Mutating a minibinder against the UPF0102 protein DDW89_05570

Our target was the UPF0102 protein DDW89_05570, from Gammaproteobacteria.

Target sequence: MSGSGAQAEDIALEHLLGRGLQLITRNYRCRGGEIDLIMSDKQILVFIEVRHRTRTDFGTPEATVSHSKRRRLVLAARTYLYTHLMYAARPMRFDVLAIQGPLLERRIRWVQNAFASDE

Starting minibinder: SKEEMLKHLRDNLSMLRDLMRDAADYLSSSDDGSDPEKRAENAKYRRIMKILEEFERATKRRIAALQ

Modelled complex:
């Protein structure tokens, strides 16, 4: 199940590792939310949403995250911090890693600081 | 850059304040009466609150130092 989703996440992780980020955890899940990748960019804690679309026909920018998805991401980040207080004092941001097109012909767009926690 | 770090520190500060608010709400609504498990849980939240308050003060100092 979900083979293409797992492949997209692997592609995103490989891309971000190549950009110098370090992995903390992947596929973090809690009640009410999930985070695809949690990584560090030097001292910055980065919560990452991976998006994959094979088509571009919706007119919505590929890196746009809906309000409800942003709320779920923020909820999951809060839950993560409660259970990992060693990270709770770090500067932090929310990124989107957008993959567009078939996975063999994909285009990658990394949008750093895609939204703030209070949006 | 300094402006990017300020943005990320302010986002952390907002998150810290949300965490502290959640813990305070739990403590104000939790009647632990004679229930030992509830008393232990409340004590844990009080310890967490102290840690979060320290983190908030530290984060505010970092922001002030960059401004």
């Amino acid at each position: 199940m979900s083979g293409s989703g797992a492949q997209a996440e692997d592609i995103a992780l490989e891309h971000l590792l190549g950009r110098g980020l370090q992995l903390i955890t992947r596929n973090y899940r809690c009640r009410g939310g999930e985070i695809d990748l949690i990584m560090s960019d030097k001292q910055i804690l980065v919560f990452i949403e991976v998006r994959h679309r094979t088509r571009t026909d919706f007119g919505t920018p590929e890196a746009t995250v809906s309000h409800s998805k942003r709320r779920r991401l923020v909820l999951a980040a809060r839950t993560y911090l409660y259970t990992h207080l060693m990270y709770a004092a770090r500067p932090m941001r929310f990124d989107v890693l957008a993959i567009q097109g078939p996975l063999l012909e994909r285009r990658i767009r990394w949008v750093q600081n895609a939204f703030a926690s209070d949006e | 850059s300094k402006e990017e770090m300020l943005k990320h520190l302010r986002d952390n500060l907002s998150m810290l304040r949300d965490l502290m608010r959640d813990a305070a709400d739990y403590l104000s609504s939790s009647d632990d009466g004679s229930d030992p498990e509830k008393r232990a849980e409340n004590a844990k939240y009080r310890r967490i609150m102290k840690i979060l308050e320290e983190f908030e003060r530290a984060t505010k100092r970092r922001i002030a130092a960059l401004q």

Structures and outcomes alike were computed rather than measured, so each change in binding reflected a model's assessment of the predicted interface.

The first candidate, Leu16→Phe + Ile48→Leu in the binder, was evaluated for binding, and the prediction was strongly unfavorable. Leu16 had rested on target Ala88, and Ile48 on target Tyr82. The mutant could not be placed reliably, so the starting design remained the parent sequence.

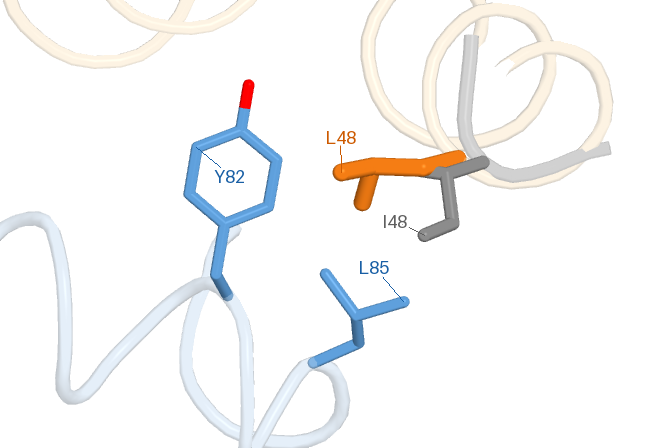
Ile48→Leu is overlaid on the earlier pose, with the old side chain gray, the new one orange, and target Tyr82 and Leu85 blue. These views use one predicted model apiece and draw its polar contacts as dashes; the text counts only contacts that most of the models share.

Lys7→Glu + Asp22→Phe, computed against the parent sequence, came out sharply negative. Lys7 had touched target Asn113, while Asp22 had met target Tyr82 and formed a salt bridge with target Arg78. No dependable pose emerged, though losing that charge pair may have hurt.

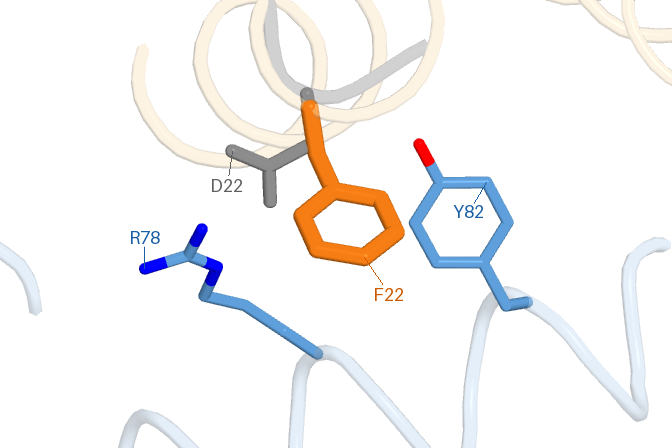
Asp22→Phe is overlaid on the earlier pose beside target Arg78 and Tyr82.

There was reason to expect that Asp11→Asn + Ala23→Val + Ile51→Leu made binding stronger. Asn11 kept the aspartate's hydrogen bonding to target Ser117 and added a bond to the backbone of target Met92, plausibly because an amide can donate as well as accept. Leu51 settled onto target Leu85, which isoleucine had only grazed, while position 23 lost its backbone bond to target Tyr82. All three mutations were carried forward.

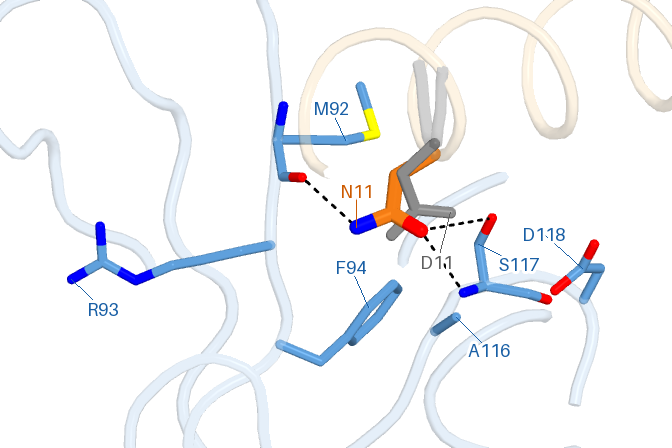
Asp11→Asn is shown with target Met92, Ala116 and Ser117.

For His8→Phe + Phe55→Asn, the predicted effect was favorable. Phe8 gave up histidine's hydrogen bonds but still lay against target Ile44, Pro91 and Arg93. On the binder's second helix, position 55 traded packing on target Ala88 and Ala89 for a hydrogen bond to the latter's backbone. This became the parent sequence.

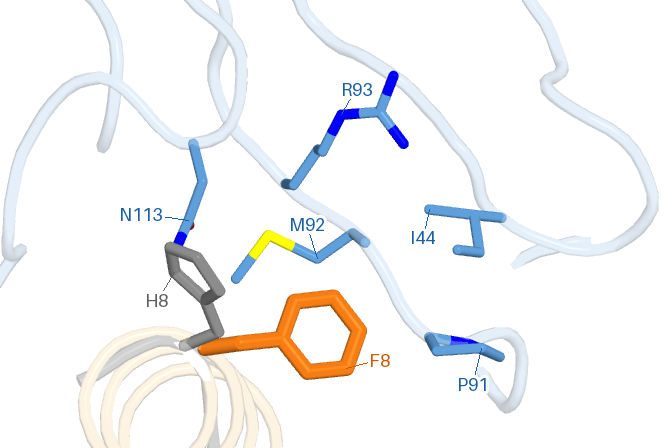
His8→Phe appears near target Ile44, Pro91 and Arg93, with the old binder overlaid on the new pose.

Met15→Phe + Asp22→Glu gave a positive computed outcome and was also kept. The pose shifted, and position 15 left target Ala77, Arg78 and Leu81 for target Phe47, Leu73, Val74 and Phe115, retaining Met92. Glu22, one carbon longer than aspartate, preserved the salt bridge and reached target Val74 and Leu75.

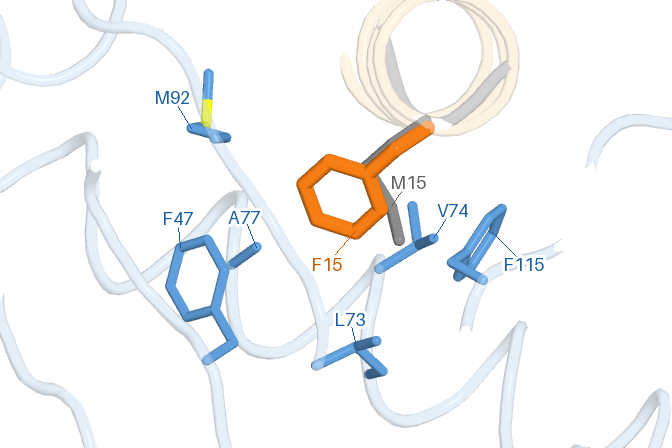
Met15→Phe appears among target Phe47, Val74 and Phe115, with the old binder overlaid on the new pose.

Asn11→Tyr + Leu19→Ile was expected to make binding neither stronger nor weaker. Tyr11 lost hydrogen bonds to the target backbone at Asn113 and Ser117, and position 19 let go of target Val74, Arg78 and Leu81. New contacts from binder Phe15 to target Arg93 and Phe94 perhaps compensated. The parent sequence stayed.

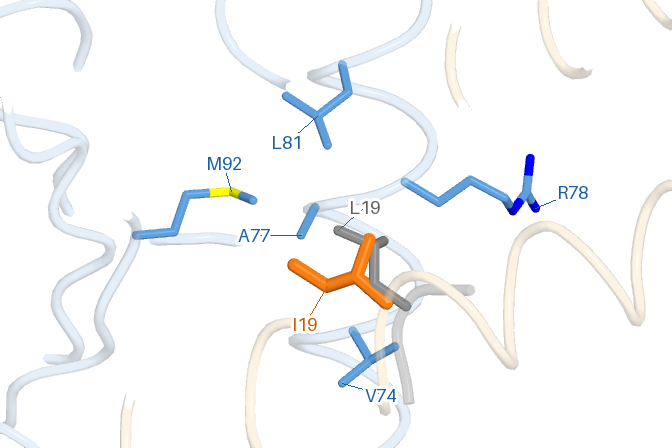
Leu19→Ile is shown with target Ala77, Leu81 and Met92.

When Phe8→Leu + Asn55→Thr was evaluated, the prediction was heavily unfavorable. Phe8 had covered target Ile44, Arg93 and Asn113, and Asn55 had bonded to the target backbone at Ala88 and Arg90. Without a trustworthy pose, we could not see what replaced those contacts.

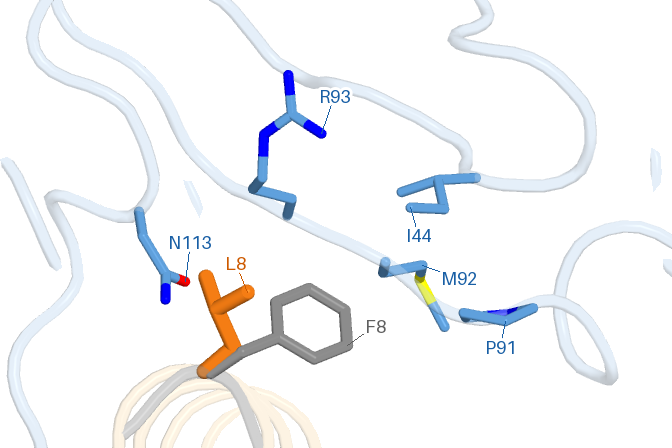
Phe8→Leu is overlaid on the earlier pose near target Ile44, Arg93 and Asn113.

Against the parent sequence, Glu22→Tyr + Tyr26→Glu + Leu51→Tyr was computed to be far worse. Tyr22 only brushed target Arg78, where glutamate had formed a salt bridge, and Glu26 lost tyrosine's packing on that arginine. Tyr51 added target Met86 to its neighbors, apparently too little to compensate.

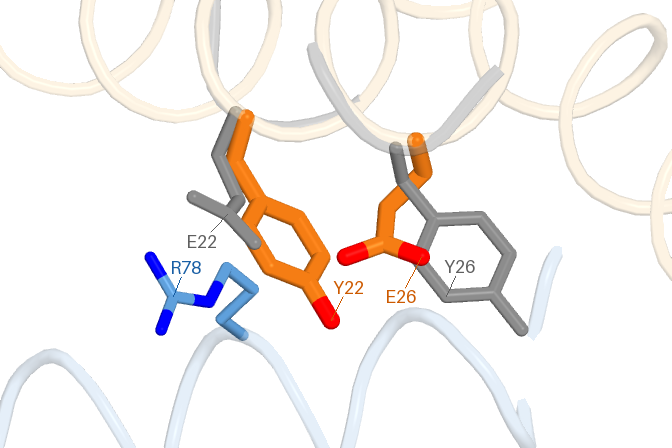
Glu22→Tyr + Tyr26→Glu appears beside target Arg78, with the old binder overlaid on the new pose.

We could expect Leu16→Met + Tyr26→Arg + Leu52→Ile to weaken binding greatly. Position 16 lost its faint contact with target Met92, and position 52 loosened on target Ala88. Position 26 moved from target Arg78 to Tyr82, possibly because like charges repel.

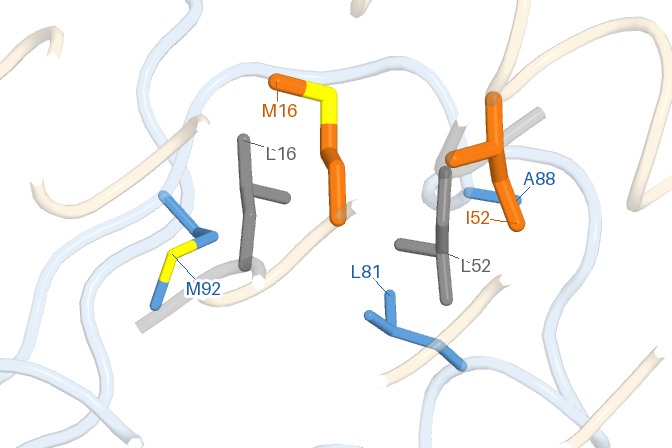
Leu52→Ile + Leu16→Met is shown with target Leu81, Ala88 and Met92.

The modelled verdict on Phe15→Val + Asp18→Met was favorable. The smaller Val15 left most of the ring's partners and sat on target Met92 and Phe94. Position 18 exchanged a salt bridge with target Arg70 for packing on target Phe94, keeping Phe115. Flexible, nonpolar methionine may have suited those aromatic rings, although the mutations were not tested separately. Both entered the parent sequence.

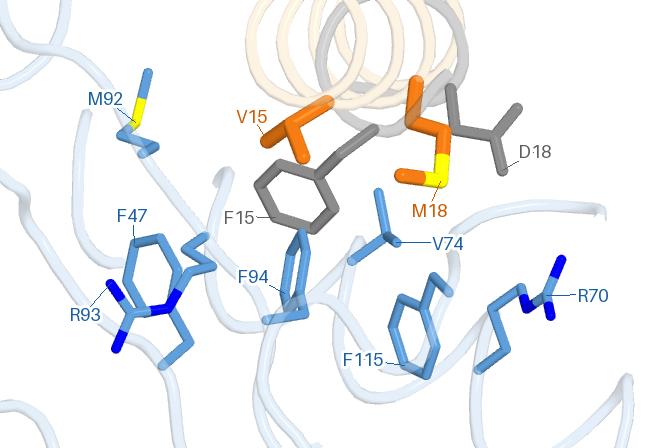
Phe15→Val + Asp18→Met is shown with target Arg70, Met92, Phe94 and Phe115.

Asn12→Leu + Asn55→Met, computed against this parent sequence, was strongly negative. Asn12 had hydrogen-bonded to the target backbone at Met92, and Asn55 at Ala88, Ala89 and Arg90. The new pose was uncertain, but neither replacement side chain could supply the amide's bonds, a likely explanation.

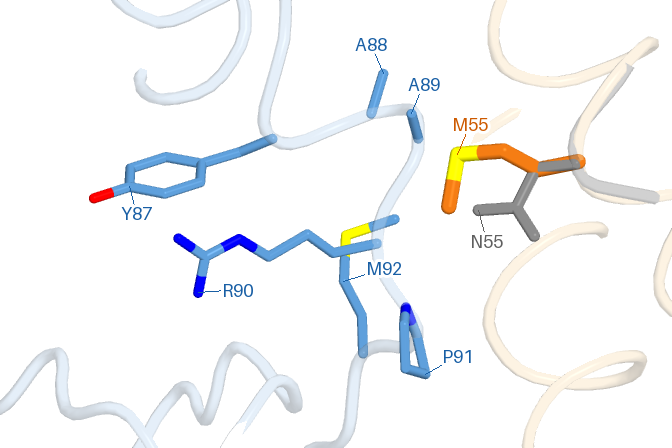
Asn55→Met is overlaid on the earlier pose beside target Ala88, Ala89 and Arg90.

Lys44→Tyr + Leu51→Gln was expected to make binding much weaker. Lys44 had leaned on target Tyr82 and bonded to its backbone, while Leu51 had covered target Leu85 and Ala88. Polar glutamine may have suited that greasy patch poorly, but no convincing pose was available to check.

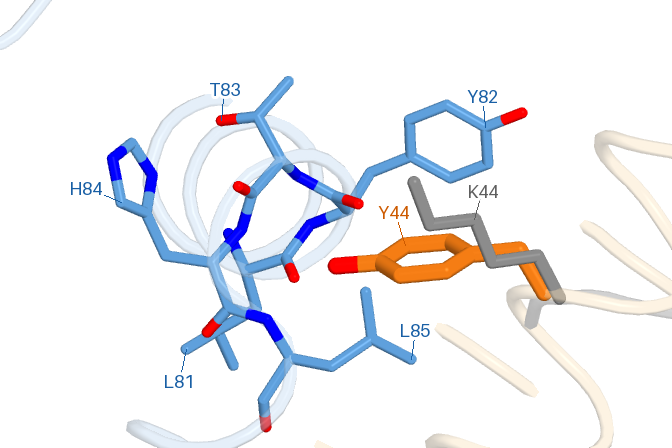
Lys44→Tyr is overlaid on the earlier pose near target Tyr82 and Leu85.

For Phe8→Met + Lys44→Leu, the prediction was neutral. Met8 only skimmed target Ile44 and Pro91, where the ring had packed. Leu44 lost lysine's hydrogen bond but lay against target Tyr82 and Leu85, and binder Asn11 gained a bond to target Asn113. These changes seemed to cancel, and neither mutation was kept.

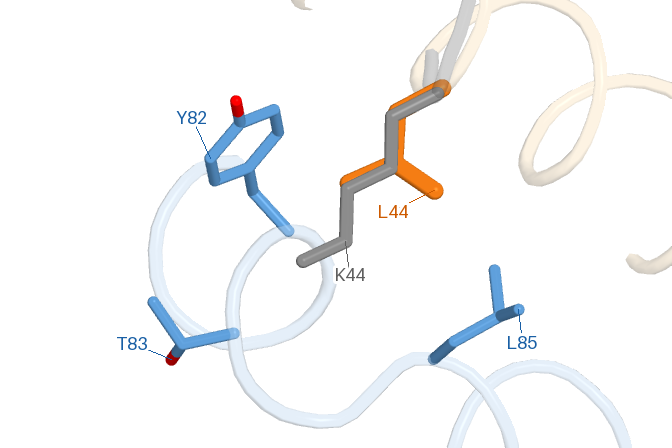
Lys44→Leu is shown with target Tyr82, Thr83 and Leu85.

Lys7→Asn + Tyr45→Glu + Leu51→Tyr had a markedly negative computed outcome. Position 7 had no stable contact either way, and Tyr51 again reached target Met86. Glu45 replaced tyrosine's hydrogen bond and packing on target Arg78 with a salt bridge, while binder Glu22 lost its own, suggesting that the two acids competed.

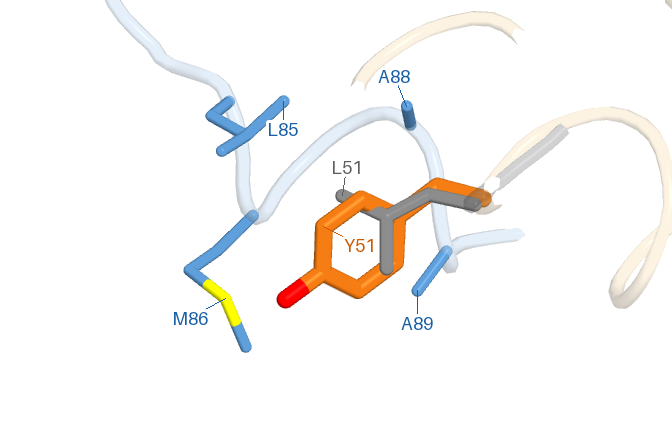
Leu51→Tyr is shown with target Leu85, Met86 and Ala88.

There was reason to expect that Asn12→Ile + Ile48→Val left binding far weaker. Ile12 touched target Pro91 and Arg93 but lacked the bond to the backbone of target Met92, and binder Phe8 slipped off that proline. Val48 kept isoleucine's partners, making position 12 the likelier cause.

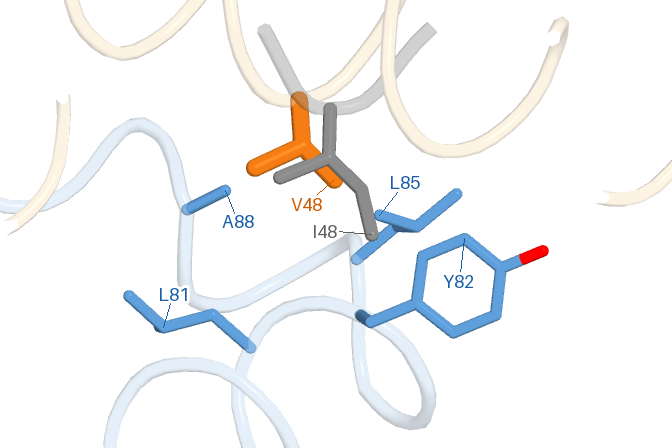
Ile48→Val is shown with target Tyr82 and Leu85.

Glu22→Met + Glu41→Met + Ile48→Phe was evaluated next, and the prediction was unfavorable. Met22 kept glutamate's packing without the salt bridge, and position 41 eased away from target Tyr82. Phe48 spread onto target Arg78, Leu81 and Ala88, but binder Leu19 lost target Ala77 and Met92, so the extra bulk may have disturbed neighboring contacts.

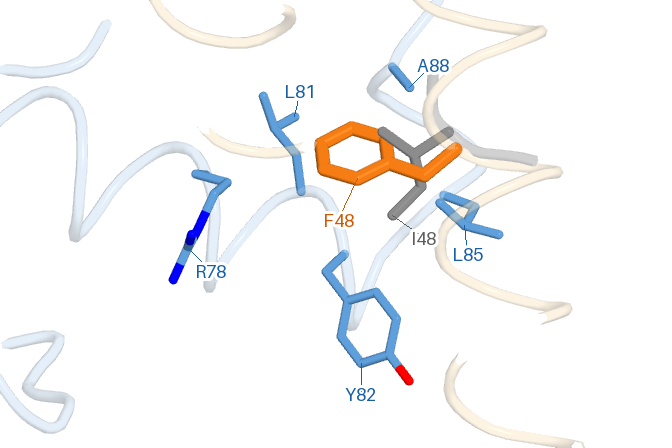
Ile48→Phe is shown with target Arg78, Leu81, Tyr82 and Leu85.

Leu16→Tyr + Lys44→Phe + Leu52→Tyr was computed to fall far below the parent sequence. Leu16 had grazed target Met92, Lys44 had bonded to target Tyr82, and Leu52 had rested on target Ala88. The added rings might have crowded the interface, but the pose was too uncertain to tell.

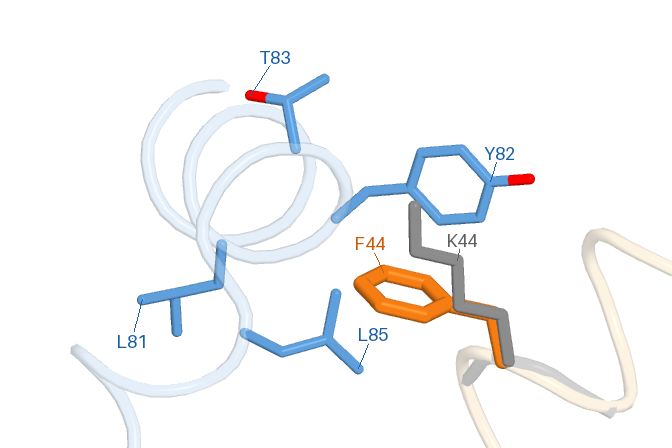
Lys44→Phe is overlaid on the earlier pose near target Tyr82 and Leu85.

Asn12→Tyr + Leu16→Arg + Lys44→Ser was expected to weaken binding severely. Tyr12 and Ser44 still touched target Pro91 and Tyr82, respectively, but both positions lost their bonds to the target backbone. Arg16 gained one at target Arg90, while binder Asn55 lost one at target Ala88.

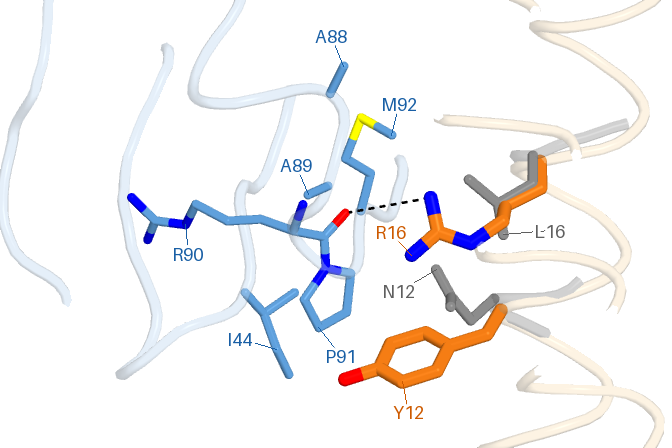
Asn12→Tyr + Leu16→Arg is shown with target Arg90, Pro91 and Met92.

The best design overall therefore carried His8→Phe + Asp11→Asn + Met15→Val + Asp18→Met + Asp22→Glu + Ala23→Val + Ile51→Leu + Phe55→Asn. It was predicted to bind far better than the start, with a confidently modelled interface.

Final sequence: SKEEMLKFLRNNLSVLRMLMREVADYLSSSDDGSDPEKRAENAKYRRIMKLLEENERATKRRIAALQ

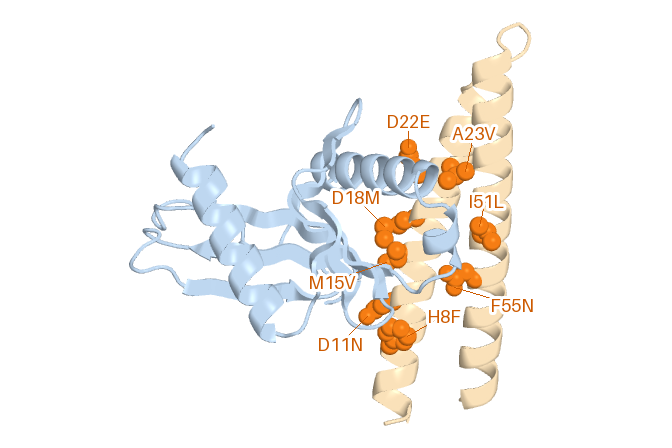
The final complex shows the target in pale blue, the binder in pale orange, and side chains changed from the start as orange spheres.

So what did this target want? Along the binder's first helix, the predictions favored nonpolar side chains: Phe8 on target Ile44 and Pro91, Val15 and Met18 around target Phe94, and Leu19 on target Ala77, Leu81 and Met92. On the second helix, they favored aliphatic Ile48, Leu51 and Leu52 across target Tyr82, Leu85 and Ala88. The preferred polar anchors were binder Asn12 and Asn55, whose amides met the target backbone between Ala88 and Met92, and an acid at binder position 22 paired with target Arg78, which binder Tyr26 and Tyr45 also contacted.

The predictions argued against replacing those anchors, swapping those tyrosines for charged residues, or putting tyrosine or glutamine at binder position 51. Every candidate that altered binder Leu16 or Ile48 also fared worse. Because mutations always came in groups, each of these preferences remained an inference.